User: Which surface of this DUF2059 domain-containing protein from Gammaproteobacteria does the 63-residue minibinder cover?

Target: MHSSVLPSRSYRLLTAIGISGLLLSGCATSTATPYKVLGGSHSAEIESAYKSALEDLDQSRALEEGRRRNVVEEVMDLKPEEAKRFWPVYTAYRGEMSALGERMARLVADYAARFGKLQDQDASAMTREYMDIDQQALDVKKKYLPKFDSVLNPKQVARFFQTDQKLDAGIKFGMAKGIPLIE

Starting binder: LEILREQALYAAITVLRVFMKFLRARIAEGDDDAREQLERIEKFYREFREHEEDYFDEYFGDF

Folding the sequences together gives this model.
């Protein structure tokens, strides 16, 4: 006569339940203090490199934005009336996402300018900025979901965001490969 | 797949050039610590450019 296996303790479910109970108190908190450009005066050489770096990053983002649009147009294959209503929403959505891309470019340039010389407070400020950019990118997507719903059917909306996310994944991988870990 | 590879490559190259740009500026100002950092990044950049096809094929292979 063999007894059944006794259930063992599981911390996984209890931990998740405990955390979820606090969500109501945290939902209304505004975002963290805006990211400050890493401080101090810069030499003429560093200021020149900073401006040149931001130009290179801006050009890269502009080229990617154009490629993104072409891919979306091809993949979505919208009828003329659908396209007429879709593209204004797409342009507004990408305008807000592009503003976040500019913030990310400044963050990358600031990190590059101080690479190997960052103080703890700089590292903390940069981490907070990166997380805030990610949070706002998700907020923009959620803001535009009902707007895309108004001009596309649900499968088309899913297809659009899947395409947008695939393109984002490629860029994020390339940036992650190129950006060295903080030392 | 080809579009993702192209975007990843361009993003990586752009960021690496940004880091090299600042390290070269620091060296021009006499920051010798930046020299060793620049050598490491330049080596990675050259290897990345020479083996980019193998690198991305290994990671992004056929779906």
């Amino acid at each position: 006569m063999h007894s059944s296996v006794l259930p063992s303790r599981s911390y996984r479910l209890l931990t998740a339940i405990g955390i979820s109970g606090l969500l109501l108190s945290g939902c209304a908190t505004s975002t963290a203090t805006p990211y400050k450009v890493l401080g101090g005066s810069h030499s003429a050489e560093i200021e020149s490199a900073y401006k040149s770096a931001l130009e290179d990053l801006d050009q890269s983002r502009a080229l990617e934005e154009g490629r993104r649009r072409n891919v979306v147009e091809e993949v979505m294959d919208l009828k003329p009336e659908e396209a007429k209503r879709f593209w204004p929403v797409y342009t507004a959505y990408r305008g807000e996402m592009s503003a976040l891309g500019e913030r990310m470019a400044r963050l990358v340039a600031d990190y590059a300018a101080r690479f190997g010389k960052l103080q703890d407070q700089d590292a903390s400020a940069m981490t907070r900025e990166y997380m805030d950019i990610d949070q706002q990118a998700l907020d923009v997507k959620k803001k535009y979901l009902p707007k895309f719903d108004s001009v596309l059917n649900p499968k088309q909306v899913a297809r659009f965001f899947q395409t947008d996310q695939k393109l984002d994944a490629g860029i994020k991988f390339g940036m992650a490969k190129g950006i060295p870990l903080i030392e | 797949l080809e579009i993702l590879r192209e975007q990843a490559l361009y993003a990586a190259i752009t960021v690496l050039r940004v880091f090299m740009k600042f390290l070269r500026a620091r060296i021009a100002e006499g920051d010798d610590d930046a020299r060793e950092q620049l050598e490491r990044i330049e080596k990675f950049y050259r290897e990345f450019r020479e083996h980019e096809e193998d690198y991305f094929d290994e990671y992004f292979g056929d779906f």

Reply: It covers a mostly helical surface, with nonpolar residues such as the target's Ala53, Leu57, Phe115 and Ile179 flanked by charged ones. The binder's first helix lies along it, while the second reaches target Phe173 and Glu183. All structures and outcomes here are computed predictions, untested by experiment.

User: With the starting binder as the baseline, what do the replacements Glu6Gln, Val18Ala and Arg26Thr do?

Reply: They are predicted to be severely damaging, leaving no reliable binding pose. In the baseline, Glu6 only grazes the target, Val18 rests against target Ala53 and Leu57, and Arg26 hydrogen-bonds to the backbone of target Phe115. Shortening the latter two plausibly removes that support.

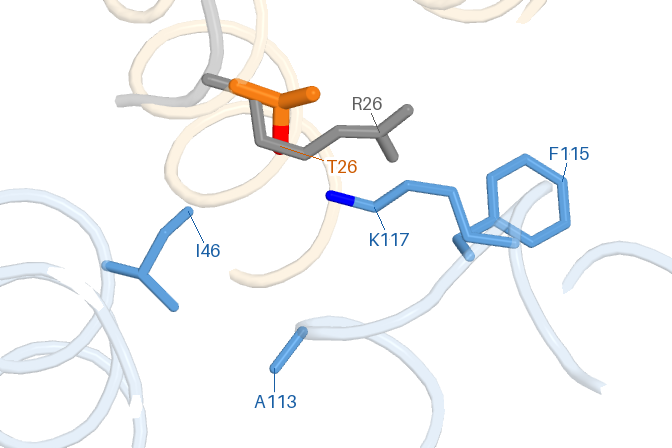
Arg26Thr is shown near target Ile46, Phe115 and Lys117, with the old side chain gray, the new orange and target residues blue. The close-ups each come from a single predicted structure, whose polar contacts are dashed; the text goes by what most predictions agree on, which may be fewer bonds.

User: What about Leu4Phe, Phe44Val and Tyr59Phe?

Reply: This variant is predicted to be tolerated, so the baseline stays. Binder position 4 trades target Lys166 and Leu167 for Ala169, Gly170 and Phe173, while position 59 lets go of Phe173. Position 44 has little contact to lose. Gains and losses may cancel.

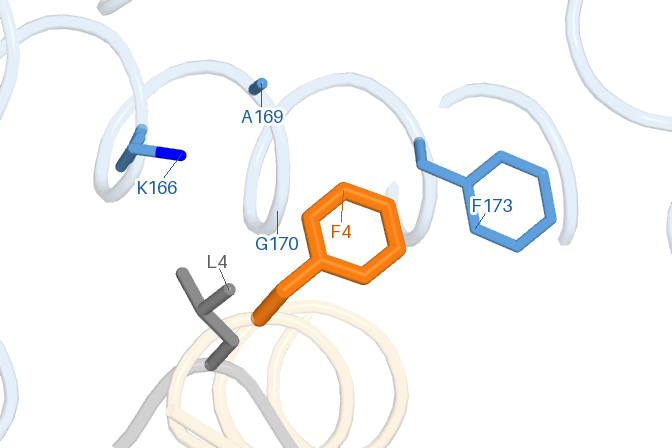
Leu4Phe is overlaid near target Lys166, Ala169, Gly170 and Phe173.

User: And Lys21Asn, Ile41Phe, Phe48Asp and Phe60Leu?

Reply: Together they are predicted to be damaging. Short, neutral Asn21 loses lysine's salt bridge to target Asp56 and hydrogen bond to Ser52, and Leu60 leaves target Phe173. Phe41 gains packing and Asp48 pairs with target Lys177, apparently without compensating.

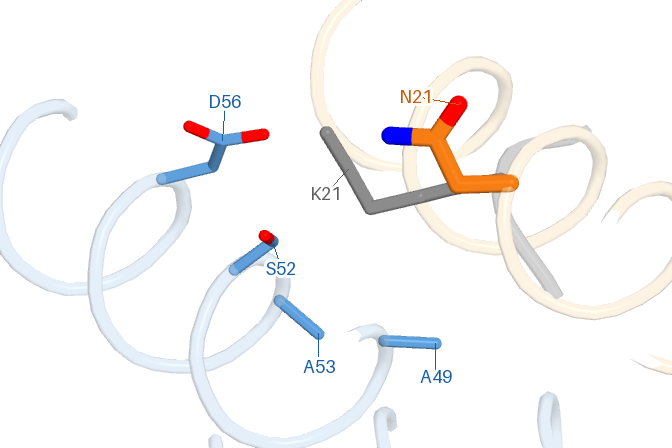
Lys21Asn is shown beside target Ser52, Ala53 and Asp56.

User: How do Leu16Arg, Lys21Leu and Tyr55Trp fare?

Reply: The prediction is that they are damaging. Leu21 still lies against target Ser52 and Ala53 but cannot pair with Asp56, again suggesting that positive charge matters here. However, Arg16 also loses target Gly178, and Trp55 moves from target Lys177 to Phe173.

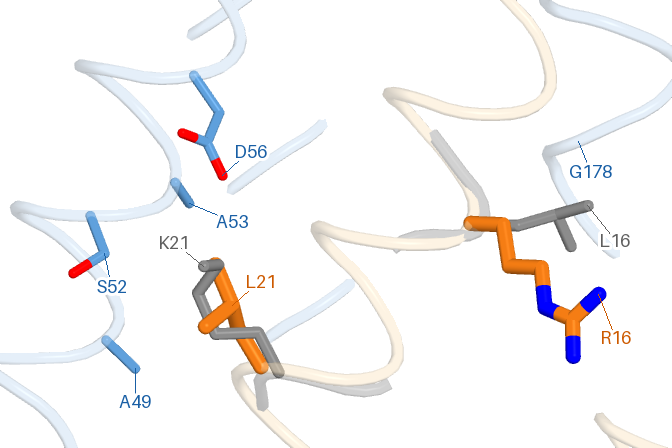
Lys21Leu and Leu16Arg appear with target Ser52, Asp56 and Gly178.

User: What happens with Gln7His, Val18Ala and Phe60Leu?

Reply: This set is predicted to be damaging. His7 keeps the hydrogen bond to target Glu64, and Leu60 still meets target Phe173. The clearest loss is at binder position 18, where alanine seems too small to fill the space by target Ala53 and Leu57.

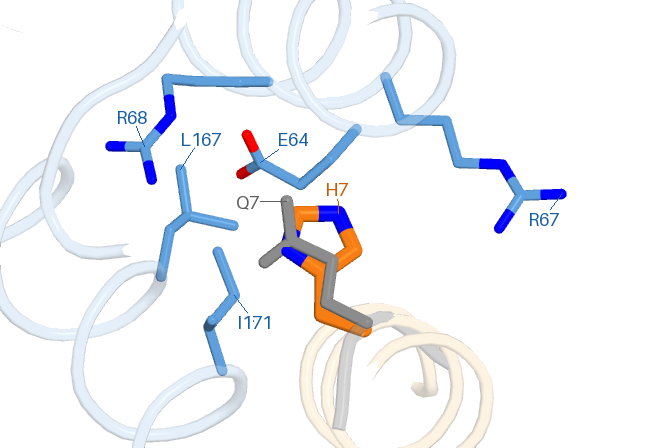
Gln7His is overlaid near target Glu64, Arg67 and Leu167.

User: What about Phe19Met, Phe22Leu, Ala25Gly and Phe44Met?

Reply: The combination is predicted to be damaging. Met19 loses the ring's contacts with target Tyr111 and Ile179, and Leu22 gives up target Ala53 and Ala109. Gly25 has little contact and may loosen the helix, while position 44 stays marginal. No one replacement can be blamed.

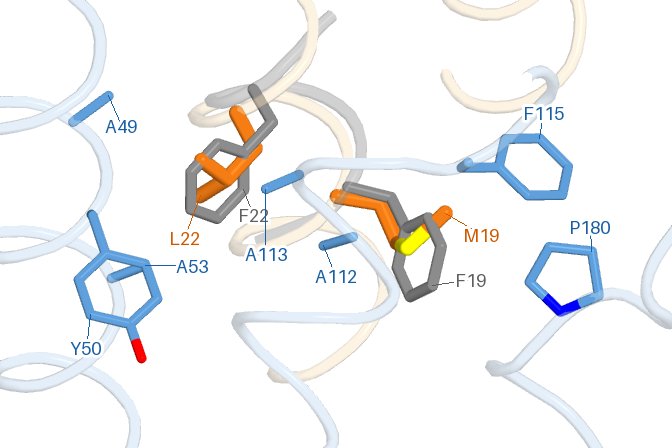
Phe22Leu and Phe19Met appear among target Tyr50, Ala112, Phe115 and Pro180.

User: And Ala12Val, Phe19Ser and Glu29Gln?

Reply: These are predicted to be severely damaging, and the binder cannot be placed with confidence. Small, polar serine probably leaves bare the hydrophobic patch around target Phe115 and Ile179. The other replacements could disturb the baseline's contacts with target Gly174 and Ser43.

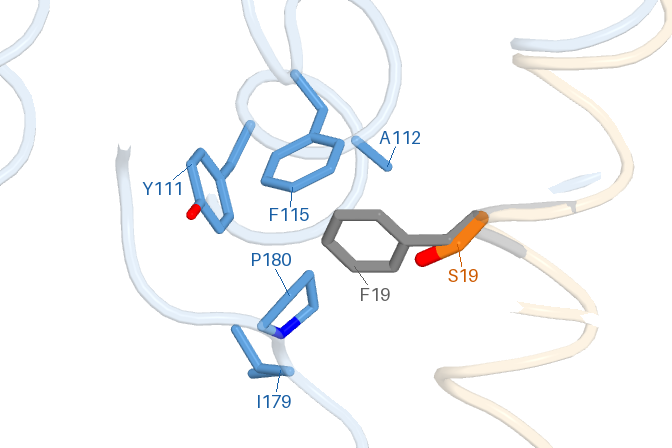
Phe19Ser is laid onto the baseline pose among target Tyr111, Phe115, Ile179 and Pro180.

User: What if Ala12Val and Glu29Gln come with Val15Thr and Phe22Asp?

Reply: That too is predicted to be severely damaging, with no dependable pose. Asp22 would bury a charge where phenylalanine meets target Tyr50 and several alanines, and Thr15 would bring a hydroxyl toward target Ile179. Both look costly, though the two repeated replacements may contribute.

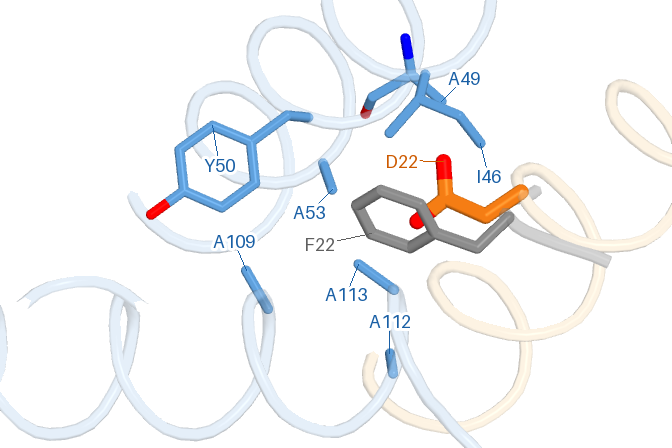
Phe22Asp is laid onto the baseline pose near target Tyr50, Ala53 and Ala112.

User: How about Ile3Val, Ala12Glu, Ala28Phe and Asp31Trp?

Reply: The net effect is predicted to be damaging. Val3 keeps target Val71, Glu12 pairs with target Lys177, and Phe28 reaches target Glu45. Those gains may be outweighed by lost salt bridges, from binder Asp31 to target Lys117 and from binder Arg40 to target Glu183.

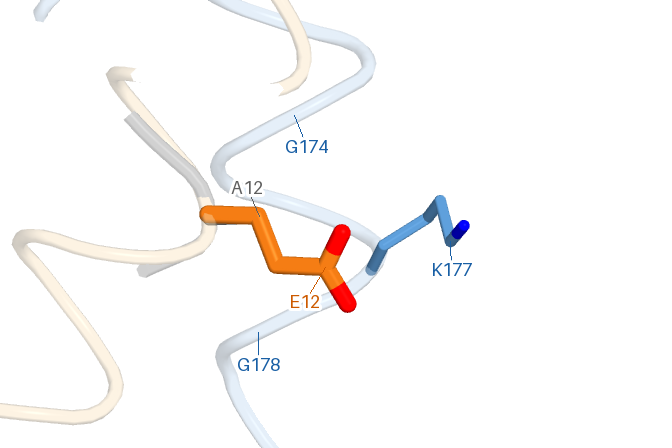
Ala12Glu is shown beside target Gly174, Lys177 and Gly178.

User: What do Gln7Ser, Tyr10Gln and Phe22Leu do?

Reply: They are predicted to be advantageous, and this variant becomes the baseline. Ser7 preserves the hydrogen bond to target Glu64, Gln10 largely withdraws, and Leu22 retains nonpolar contact around target Tyr50 and Ala112. Binder Arg26 gains a hydrogen bond to the backbone of target Ala113. Smaller side chains may let the helix settle better, and Phe22Leu is evidently acceptable in this company.

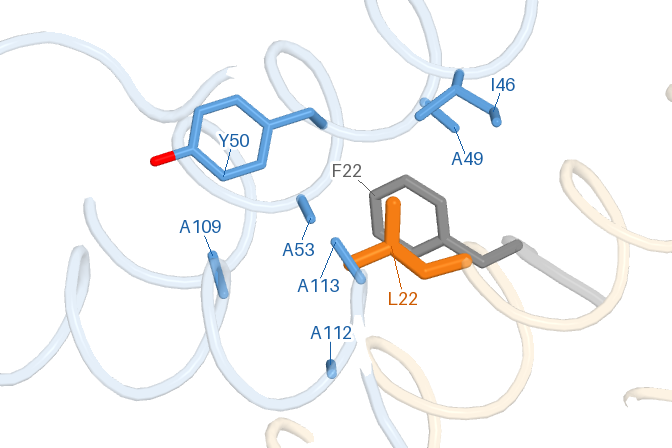
Phe22Leu appears among target Ala49, Tyr50, Ala112 and Ala113.

User: From there, what about Arg26Gln, Gln37Tyr and Tyr59Phe?

Reply: They are predicted to be tolerated, but are not kept. Gln26 still hydrogen-bonds to the target backbone, at Ala112 and Ala113, suggesting that a donor matters more than a charge. Tyr37 extends from target Phe115 to Gly116 and Glu183, and Phe59 holds target Phe173.

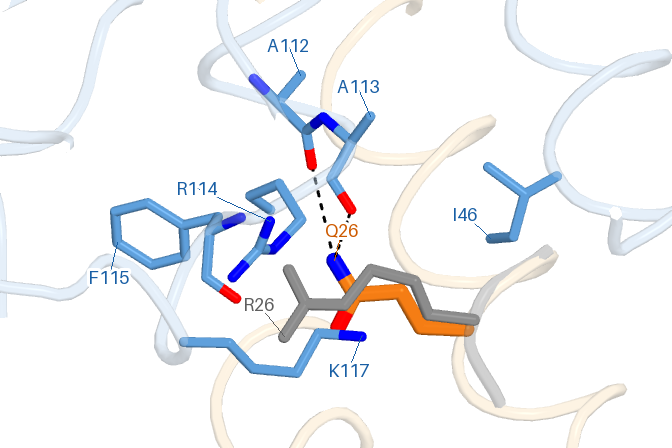
Arg26Gln is shown near target Ala112, Ala113 and Lys117.

User: And Val18Glu, Leu22His and Phe60Leu?

Reply: This variant is predicted to be severely damaging, and no trustworthy pose emerges. Glu18 and His22 would put polar groups against the target's nonpolar Ala53, Leu57 and Ala112, probably shedding water with little in return. Leu60 also removes a ring from beside target Phe173.

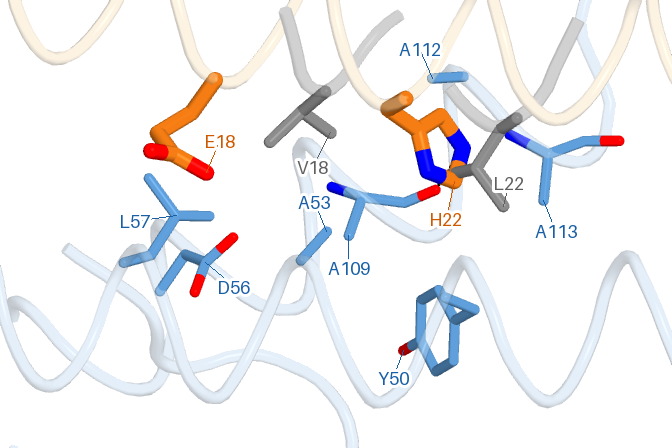
Leu22His and Val18Glu appear with target Tyr50, Ala53, Leu57 and Ala112.

User: How do Ile41Glu, Lys43Arg and Tyr59Ala fare?

Reply: These second-helix replacements are predicted to be tolerated, leaving the baseline unchanged. Glu41 loses target Phe115, position 43 makes no lasting contact either way, and Ala59 still touches target Phe173. The ring at binder position 59 therefore seems dispensable.

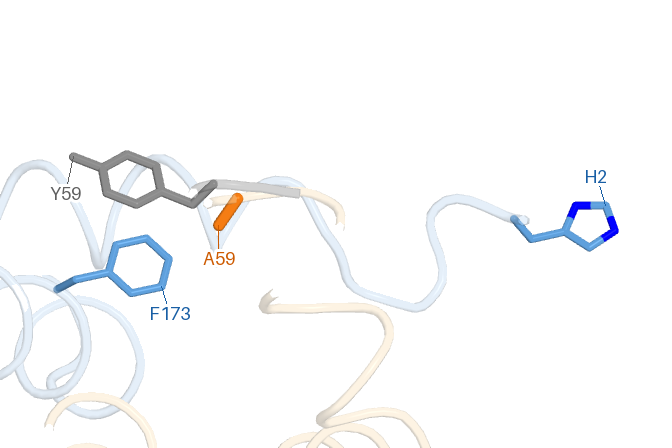
Tyr59Ala is shown with target His2 and Phe173.

User: What about Leu4Glu, Ala12Tyr, Thr14Val and Arg17Lys?

Reply: Predicted to be advantageous, all four enter the baseline. Glu4 adds a salt bridge to target Lys166. Tyr12 spreads beyond target Gly174 to Lys177 and Gly178, where the glycines plausibly leave room for a ring. Val14 loses a hydrogen bond to target Ser60 but stays against Leu57, and Lys17 has no stable partner. The credit cannot be divided.

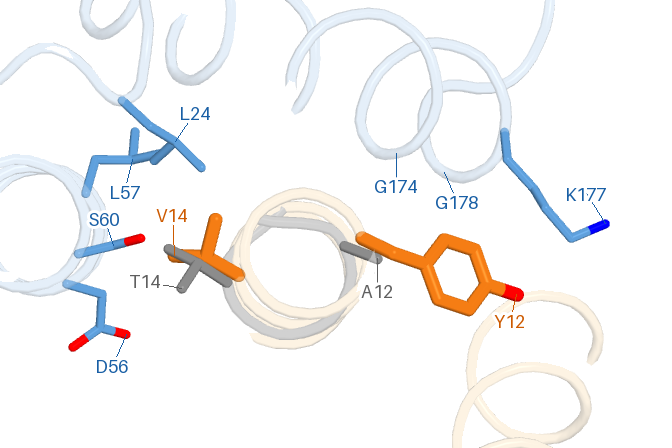
Thr14Val and Ala12Tyr appear with target Leu57, Ser60, Gly174 and Gly178.

User: And Glu4Asp, Leu16Asp and Tyr59Phe?

Reply: The set is predicted to be severely damaging, and the pose moves. Shorter Asp4 loses the bridge to target Lys166, Asp16 loses a faint contact with target Gly178, and Phe59 keeps target Phe173. These contacts hardly explain so large an effect; aspartate's poor fit in helices may contribute.

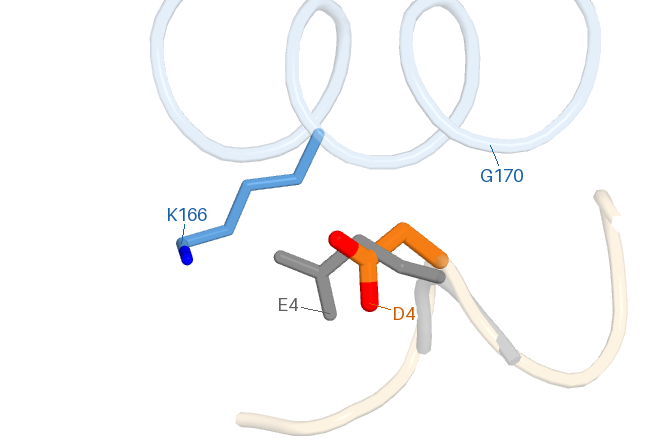
Glu4Asp is shown near target Lys166 and Gly170.

User: What happens with Ala8Val, Lys21Arg and Gln37Arg?

Reply: They are predicted to be tolerated, and the baseline stands. Arg21 conserves the salt bridge to target Asp56, Arg37 adds one to target Glu183, and Val8 reaches target Phe173. Binder Tyr55 and Phe56 lose contacts, perhaps offsetting the gains.

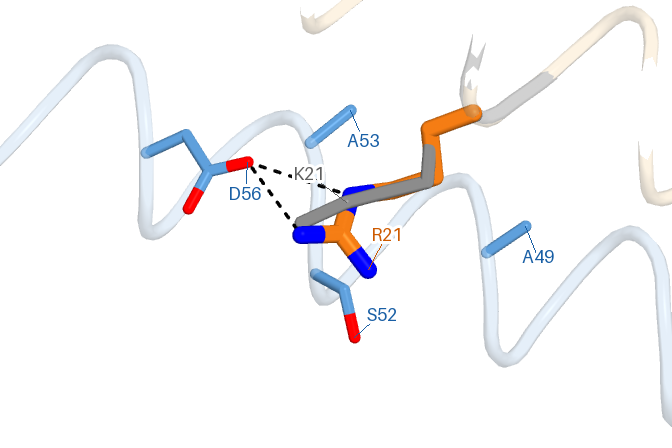
Lys21Arg appears beside target Ala49, Ser52, Ala53 and Asp56.

User: How about Val14Ile, Arg26Lys and Glu29Ile?

Reply: This variant is also predicted to be tolerated, without being adopted. Ile14 covers the same surface as valine, and Lys26 keeps the hydrogen bond to the backbone of target Phe115. Ile29 rests on target Glu45 and Ile46 without bonding to Ser43, so that bond seems optional.

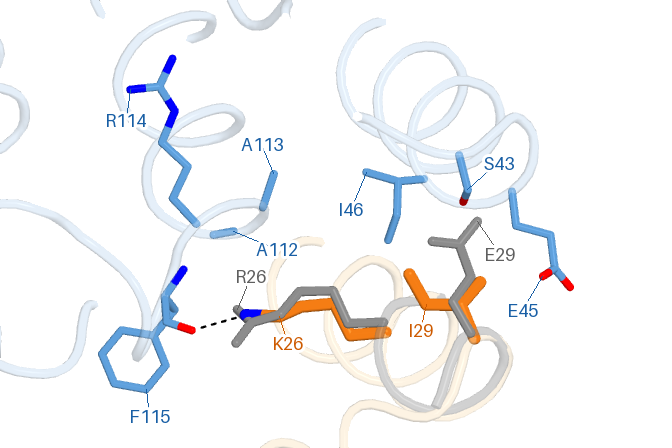
Arg26Lys and Glu29Ile appear with target Ser43, Glu45, Ile46 and Phe115.

User: What do Ile3Pro, Gln37Arg and Phe44Lys do?

Reply: They are predicted to be advantageous and are carried forward. Pro3 keeps target Val71 and Leu167, at the helix start where proline is usually accommodated. Arg37 pairs with target Glu183, and Lys44, unlike the phenylalanine, hydrogen-bonds to the backbone of target Lys177. These links may outweigh binder Glu4's lost salt bridge, though none is isolated.

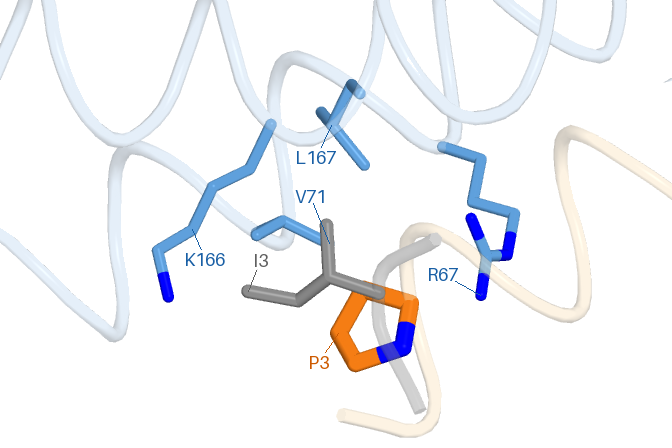
Ile3Pro is shown near target Arg67, Val71, Lys166 and Leu167.

User: Which design is best overall, and what does this target want?

Reply: That last variant is best, and is predicted to be strongly advantageous over the start. It carries Ile3Pro, Leu4Glu, Gln7Ser, Tyr10Gln, Ala12Tyr, Thr14Val, Arg17Lys, Phe22Leu, Gln37Arg and Phe44Lys.

Final binder: LEPERESALQAYIVVLKVFMKLLRARIAEGDDDARERLERIEKKYREFREHEEDYFDEYFGDF

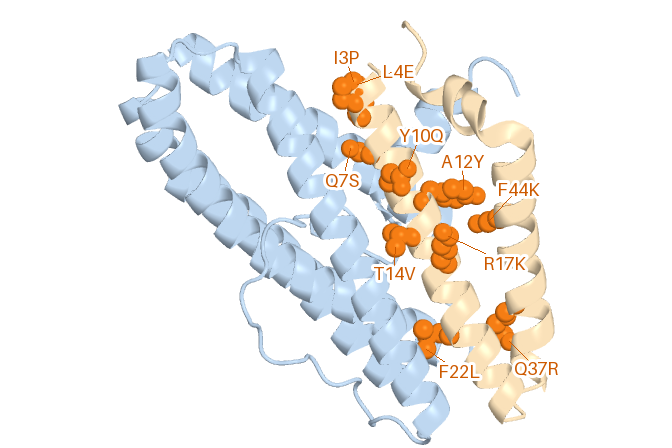
The final complex shows the target in pale blue and the binder in pale orange, with changed side chains as orange spheres.

The predictions favor a nonpolar face on the binder's first helix: Val15, Val18, an aromatic ring at 19, and leucine or phenylalanine at 22. Beside it, Tyr12 suits the surface over target Gly174 and Gly178.

Around that core, they favor a positive side chain at binder position 21 for target Asp56, a hydrogen-bond donor at 7 for target Glu64, and another at 26 for the target backbone near Ala113. The best design also pairs Asp31 with target Lys117, Arg37 and Arg40 with target Glu183, and Lys44 with the backbone of target Lys177, while its second helix covers target Phe173.

Since the replacements come in groups, each preference is an inference. The predictions argue against small or polar residues at binder positions 18 and 19, polar ones at 22, a neutral residue at 21, and aspartates at 4 and 16 together.